Binding the β-sheet face of ribosomal protein bS6

A lone tryptophan sits on a β-strand of our target, among aliphatic and aromatic side chains bordered by charged ones. The target is the small ribosomal subunit protein bS6 from Alphaproteobacteria, and the binder is a helical miniprotein of 64 residues. All structures and binding effects described here are predictions, and none has been measured.

Target sequence: MNKFEAVLLVSPEISNSQLNKELENFENLLANSKGKVINKENWGLKDLSFSIFNFKKAFYKYFQIEINGNEIKNLSKNLGQNDNILRHLFIRVEKHQELPTKLINEKE

Starting binder: MNEEDREELIKIFREVVKEGGLSYDEIGLMLSELPFSSKTVSYFIKNHLAIFPDPKSFLEELEQ

Folding the sequences together gives this model.
Amino acid sequence: MNKFEAVLLVSPEISNSQLNKELENFENLLANSKGKVINKENWGLKDLSFSIFNFKKAFYKYFQIEINGNEIKNLSKNLGQNDNILRHLFIRVEKHQELPTKLINEKE
Amino acid sequence: MNEEDREELIKIFREVVKEGGLSYDEIGLMLSELPFSSKTVSYFIKNHLAIFPDPKSFLEELEQ
Repeated sequence: MNKFEAVLLVSPEISNSQLNKELENFENLLANSKGKVINKENWGLKDLSFSIFNFKKAFYKYFQIEINGNEIKNLSKNLGQNDNILRHLFIRVEKHQELPTKLINEKE
Repeated sequence: MNEEDREELIKIFREVVKEGGLSYDEIGLMLSELPFSSKTVSYFIKNHLAIFPDPKSFLEELEQ
């Protein structure tokens, strides 16, 4: 088990109901790879510093996860096939940071 | 960010700039291989909205 911090950027055009479904899908993909969600934060709708697929905003969702590192490539591939997930990032860490993050309350 | 993490990020982003044309997903996989401290992760996220760095500009900041 390795520790990762993950951020998902989700399409600003989807409804809150669909956003919740997309986040549940991510958590299911993680569980199917025998990973765990340790904690999560909604960072809300934020401006992007540059546009992605002509969107200038995205919903940001932060996760602290634990999963075998050999599963990251496959998890990344599955997320990349989802048109509603604009970007994803996994950064490996030695220890999860203490919540809440300073980033949850920052406005752009 | 500690000096060891900074040096590792410099190595990664020098390769990213040298190769050119790497996708965001490919860069992310490189960041997923070796552990960083949580302070380094927060710094990366905070200073560049971490998901979308300009690799060349980010490398220039790291090398200051």

Substitutions are always in the binder. Each mutant is built on the best design so far, called the baseline, and compared with it.

We begin with S38K/S42H, in helix 3. Ser38 rests against the target's Gln97, and Ser42 hydrogen-bonds to it. Put simply, the pair makes this binder stick less tightly in the prediction, so the baseline stays. No reliable bound structure emerges. Larger side chains may crowd the target's loop, but we cannot separate the two substitutions.

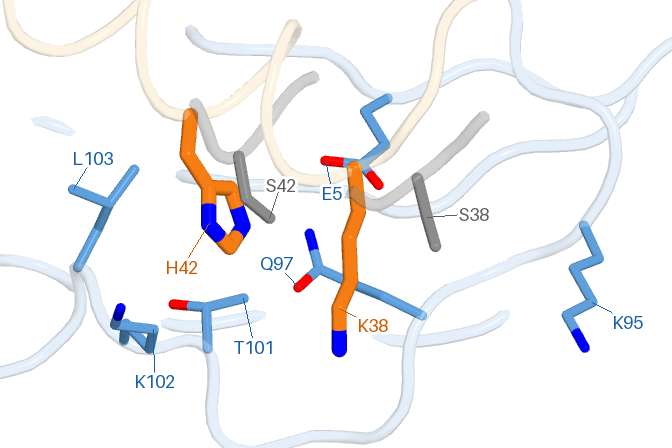
S38K and S42H near target Lys95, Gln97 and Leu103, with old side chains gray, new ones orange and target residues blue. Throughout, dashed lines are the polar contacts of just the one model drawn; the description keeps to bonds found in a majority of the models.

V41E changes a helix 3 valine that touches the target's Glu5, Ile91 and Val93. For V41E, the model expects binding to fall sharply, and valine stays. The mutant cannot be placed with confidence. A likely reason is that a carboxylate is costly to bury against hydrophobic side chains, particularly beside another glutamate.

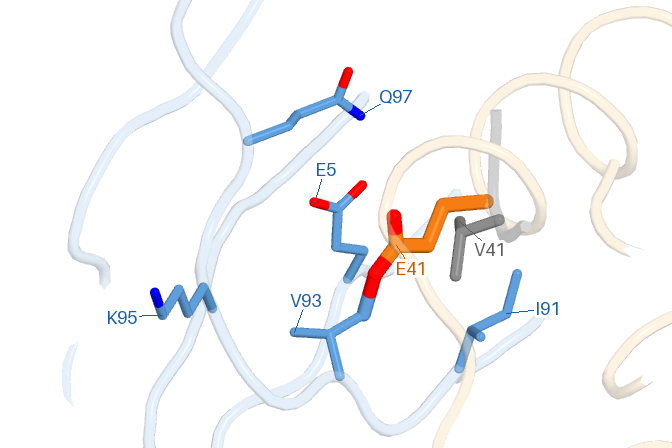
V41E with target Glu5, Ile91 and Val93.

In F36I/I51V, the loop residue Phe36 starts with backbone hydrogen bonds to the backbone of target Arg92 and Glu94, while Ile51 in helix 3 has no lasting contact. When the pair is introduced into the baseline, predicted binding is weakened, and we set it aside. The binding geometry is uncertain. Isoleucine, branched close to the backbone, may fit this loop poorly, though I51V could also contribute.

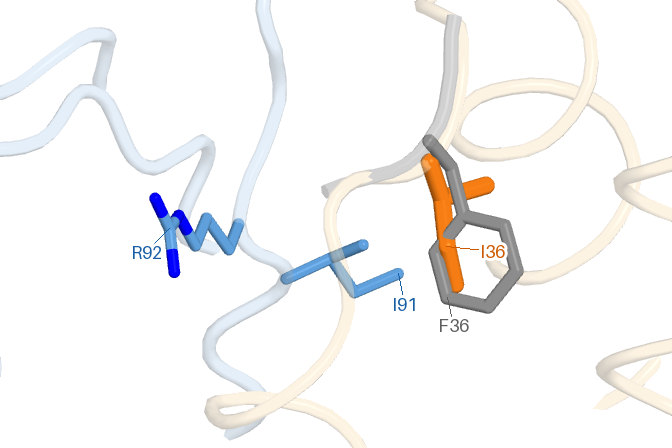
F36I beside target Ile91 and Arg92.

I45R/K46I alters neighbors in helix 3. Ile45 lies against the target's Val7, Trp43 and Leu103, while Lys46 touches Leu103 and forms a salt bridge with target Glu106. The double substitution severely compromises predicted affinity and is dropped. There is no dependable complex to inspect, but putting a charge in a hydrophobic patch and removing a salt bridge could both be costly.

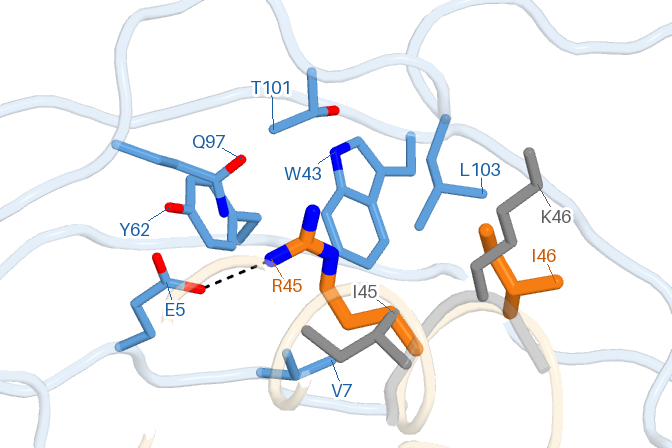
I45R and K46I with target Val7, Trp43, Tyr62 and Leu103.

P53K replaces a helix 3 proline that makes no persistent contact with the target. As a result of P53K, computed affinity increases greatly, and this mutant becomes the baseline. Lys53 lies against the target's Phe50. Elsewhere, binder Leu49 reaches target Ile52, and binder Leu31 gains contact with target Ile91 and a backbone hydrogen bond to Arg92, although binder Ser42 loses its hydrogen bond. Lysine offers a long aliphatic stem and the backbone NH that proline lacks, so both direct packing and a resettled helix may help.

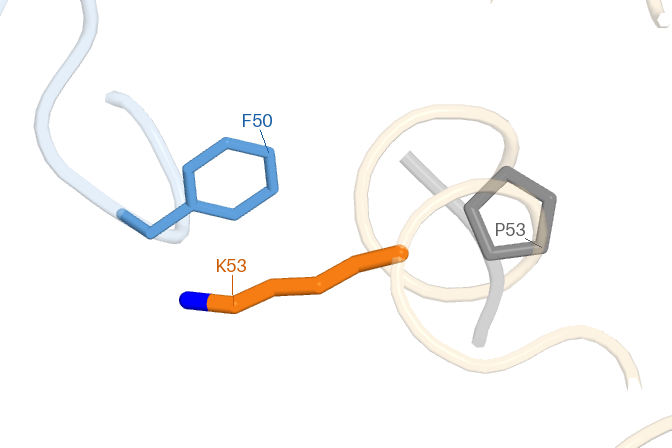
P53K beside target Phe50, with the old binder laid onto the new pose.

Next comes Y24D/S42Y. Tyr24, in helix 2, leans on the target's Phe50 and Arg87, while Ser42 now only grazes target Gln97 and Leu103. Put simply, this binder is predicted to stick far less tightly, and the baseline stands. The model finds no convincing arrangement. Lost aromatic packing at position 24, crowding at 42, or both could be responsible.

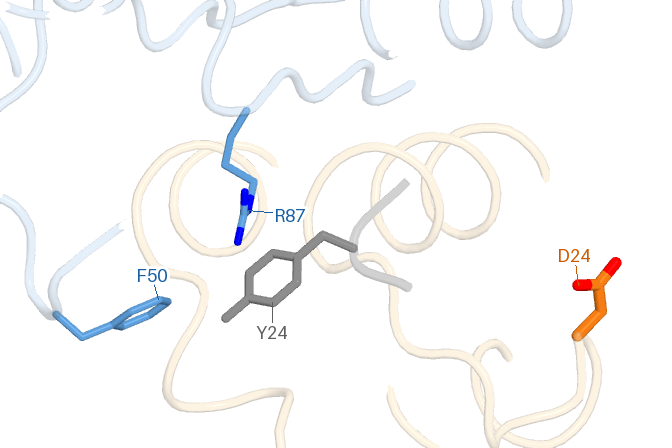
Y24D near target Phe50 and Arg87, with the mutant laid onto the earlier design's pose.

F36Y/S38A revisits the backbone-bonded Phe36 and the serine beside target Gln97. For this pair, the model expects binding to hold, so the baseline is unchanged. Tyr36 keeps both backbone bonds and touches target Ile91, and Ala38 still meets Gln97. It seems that position 36 accepts another aromatic ring and that position 38 can do without its hydroxyl.

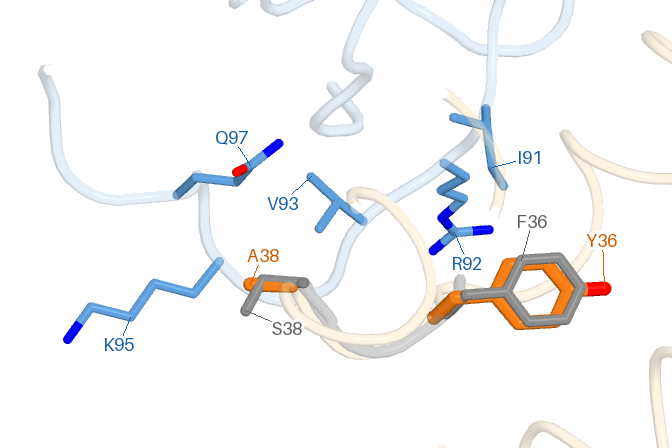
F36Y and S38A with target Ile91, Arg92 and Gln97.

L34Y/V41A changes a loop leucine that brushes target Arg92, along with the valine against target Glu5, Ile91 and Val93. When both enter the baseline, modelled binding is improved, and we carry them forward. Tyr34 still only brushes Arg92, and Ala41 retains just Ile91. However, binder Ser38 now hydrogen-bonds to the backbone of target Lys95, and binder Ser42 regains its bond to Gln97. A small, uncharged residue at 41 may let the helix settle closer, though the tyrosine could share the credit.

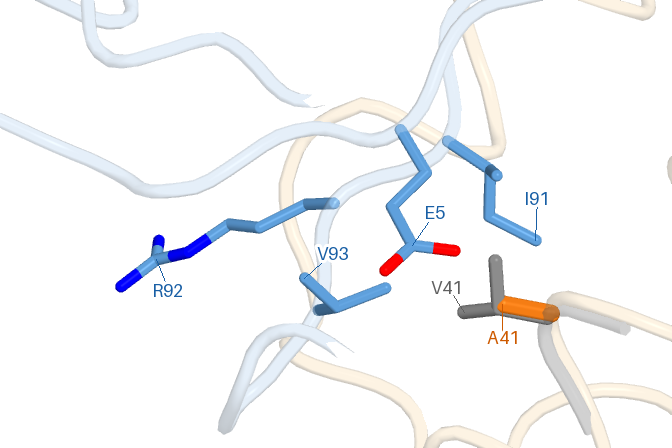
V41A with target Glu5, Ile91 and Val93.

In S42T/L49D, Ser42 starts bonded to target Gln97, and Leu49, further along helix 3, nestles among the target's Leu9, Phe50, Ile52 and Arg87. The pair compromises predicted affinity and is not kept. Yet Thr42 preserves the hydrogen bond, and Asp49 gains a hydrogen bond to target Tyr60 and a salt bridge with Arg87. These polar contacts probably fail to repay the loss of leucine's packing and the cost of stripping water from aspartate.

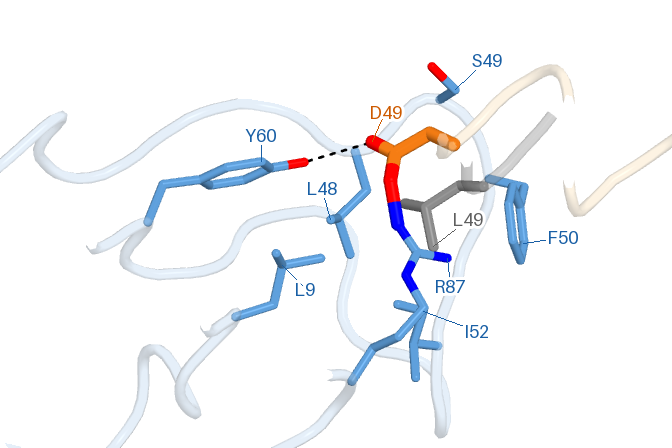
L49D among target Leu9, Phe50, Ile52, Tyr60 and Arg87.

E33Y/F36A involves two residues that bond through their backbones: Glu33 in helix 2 to target Arg92, and Phe36 to target Arg92 and Glu94. Phe36 also touches target Ile91 in this baseline. As a result of the pair, expected affinity decreases steeply, and neither is retained. The backbone bonds survive, but Ala36 does not reach Ile91. The ring may support the loop, and the glutamate's charge may also matter near an arginine.

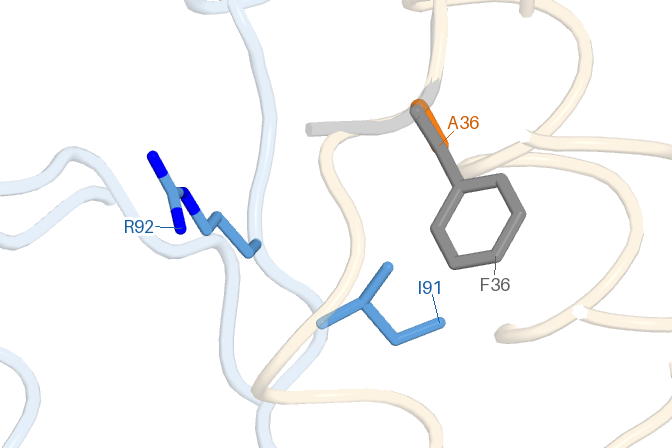
F36A beside target Ile91 and Arg92.

E4K/A50E pairs Glu4 in helix 1, which has no regular target contact, with Ala50 in helix 3, which skims the target's Ser49 and Phe50. Put simply, the pair makes the modelled binder stick more tightly, and it joins the baseline. Glu50 rests against Ser49, and binder His48 gains contacts with target Val7 and Leu9. Lys4 still has no steady partner. Helix 3 may sit better, but a longer-range charge effect is also possible.

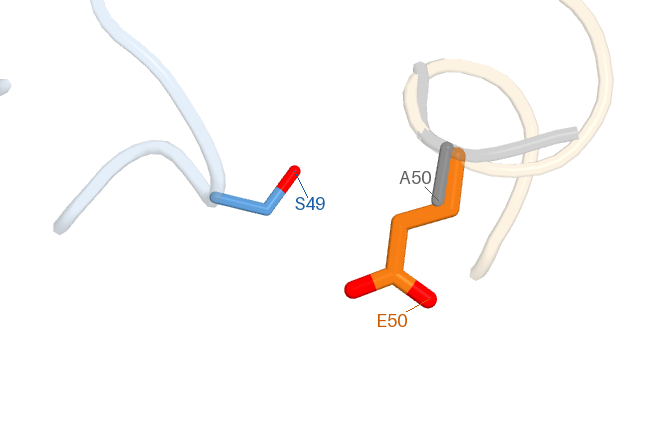
A50E beside target Ser49.

H48L/K53L replaces that histidine, which touches target Val7, Leu9 and Leu89, and the lysine on target Phe50. For this mutant, the model expects binding to fall a long way, so both residues stay. Leu48 keeps only Leu89, whereas Leu53 still meets Phe50. The lost contacts point toward position 48 without isolating it. Notice that adding hydrophobicity does not guarantee a better fit.

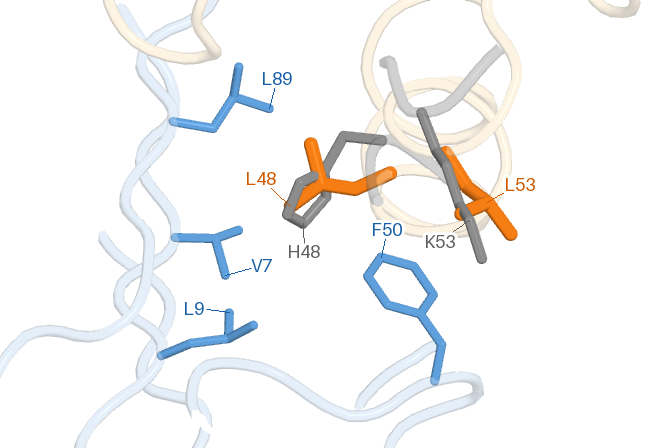
H48L and K53L with target Val7, Leu9, Phe50 and Leu89.

In S32W/S38E, Ser32 of helix 2 starts against target Ile72, while Ser38 bonds to the backbone of target Lys95 and touches Gln97. With both substitutions introduced, predicted binding is left essentially unchanged, and we keep the baseline. Trp32 spreads over the target's Phe4, Ile72, Lys73, Ser76 and Phe90, and bonds to the Phe90 backbone. Meanwhile, binder Leu29 loses Ile72 and Lys73, and Glu38 lacks the bond to Lys95. The gains and losses plausibly cancel.

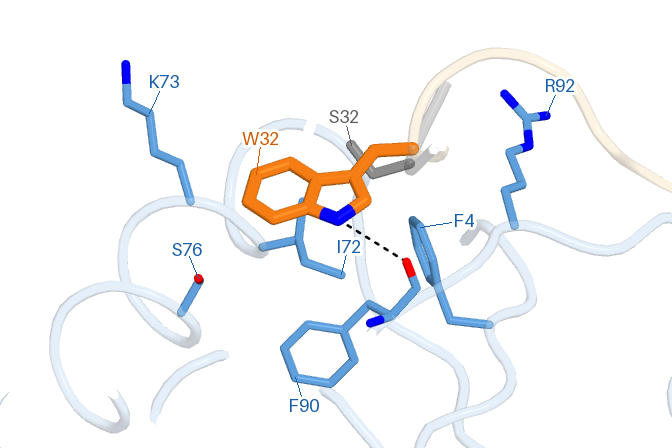
S32W among target Phe4, Ile72, Lys73, Ser76 and Phe90.

P35A/F44P changes the loop proline lying against target Arg92 and Glu94, and a helix 3 phenylalanine on target Ile91. The pair badly compromises computed affinity and is discarded. No trustworthy complex results. Proline within a helix breaks backbone hydrogen bonding, which makes F44P a natural suspect, but removing Pro35 may also loosen the loop.

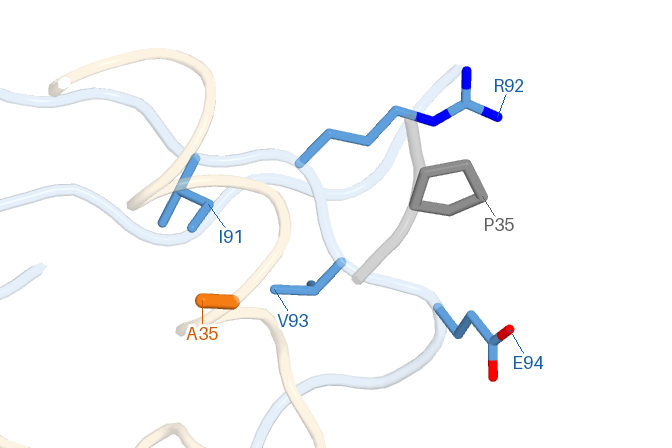
P35A near target Arg92, Val93 and Glu94, with the mutant laid onto the earlier design's pose.

L31V/F44L trims two residues that touch target Ile91. Leu31, in helix 2, also shares a backbone hydrogen bond with target Arg92. As a result of the pair, predicted affinity increases, and both are adopted. Leu44 maintains contact with Ile91, Val31 hardly reaches it, and binder Ser32 gains target Phe90. Several contacts disappear, including the backbone bond from position 31, so the contacts do not readily explain the improvement.

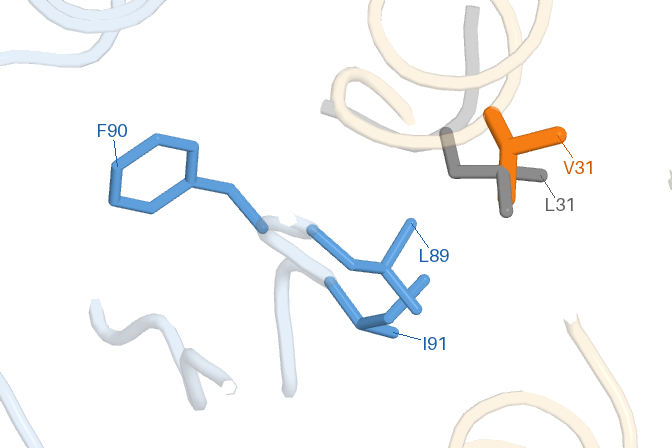
L31V with target Leu89, Phe90 and Ile91.

E33R/I45V reverses the charge of Glu33, whose backbone bonds to target Arg92, and shortens the isoleucine on target Val7, Trp43 and Leu103. Put simply, the binder is expected to stick much less tightly, and the baseline stands. Its placement is too uncertain to read contacts from. Valine may underfill the hydrophobic patch, and Arg33 may be repelled by the target's Arg92.

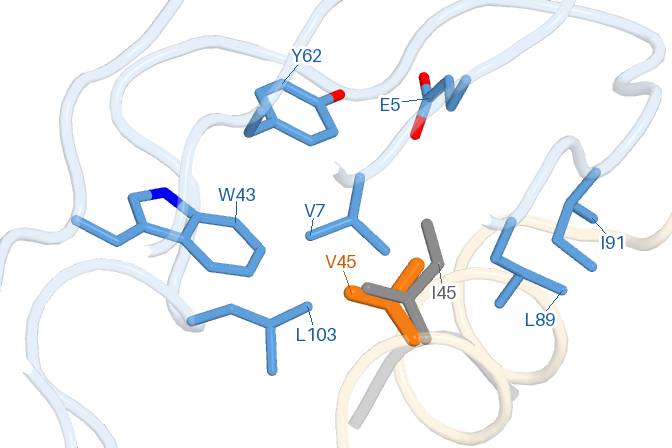
I45V near target Val7, Trp43 and Leu103, with the mutant laid onto the earlier design's pose.

The best design overall is therefore E4K/L31V/L34Y/V41A/F44L/A50E/P53K. It has a confidently modelled interface and is predicted to bind far better than the start.

Its sequence: MNEKDREELIKIFREVVKEGGLSYDEIGLMVSEYPFSSKTASYLIKNHLEIFKDPKSFLEELEQ

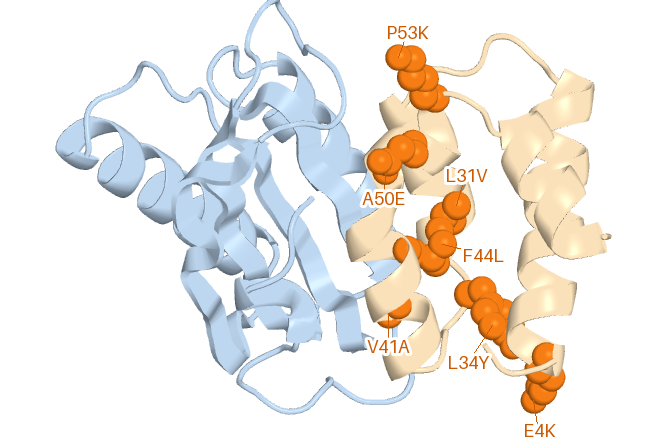
The final complex, with the target pale blue, the binder pale orange and side chains that differ from the start as orange spheres.

What does this target want from a binder? The predictions favor a helix that fits closely against the sheet and its neighboring loops. Binder Ile45 covers target Val7, Trp43 and Leu103; binder His48 meets Leu9 and Leu89; and binder Leu49 lies among Leu9, Phe50 and Ile52. Lysine is strongly preferred to proline at binder position 53, beside target Phe50. A small, uncharged residue suits position 41, leucine serves at 44, and Lys46 supplies a salt bridge to target Glu106.

The predictions also favor keeping binder Glu33, Pro35 and an aromatic residue at 36, the stretch that hydrogen-bonds through its backbone to target Arg92 and Glu94, along with binder Tyr24 against target Arg87 and a serine at binder position 42. Binder positions 32 and 38 appear more permissive. The models disfavor charge at binder positions 41, 45 and 49, smaller side chains at 36 and 45, and proline in helix 3. Most of these preferences rest on paired substitutions, and only the effects of V41E and P53K are seen in isolation.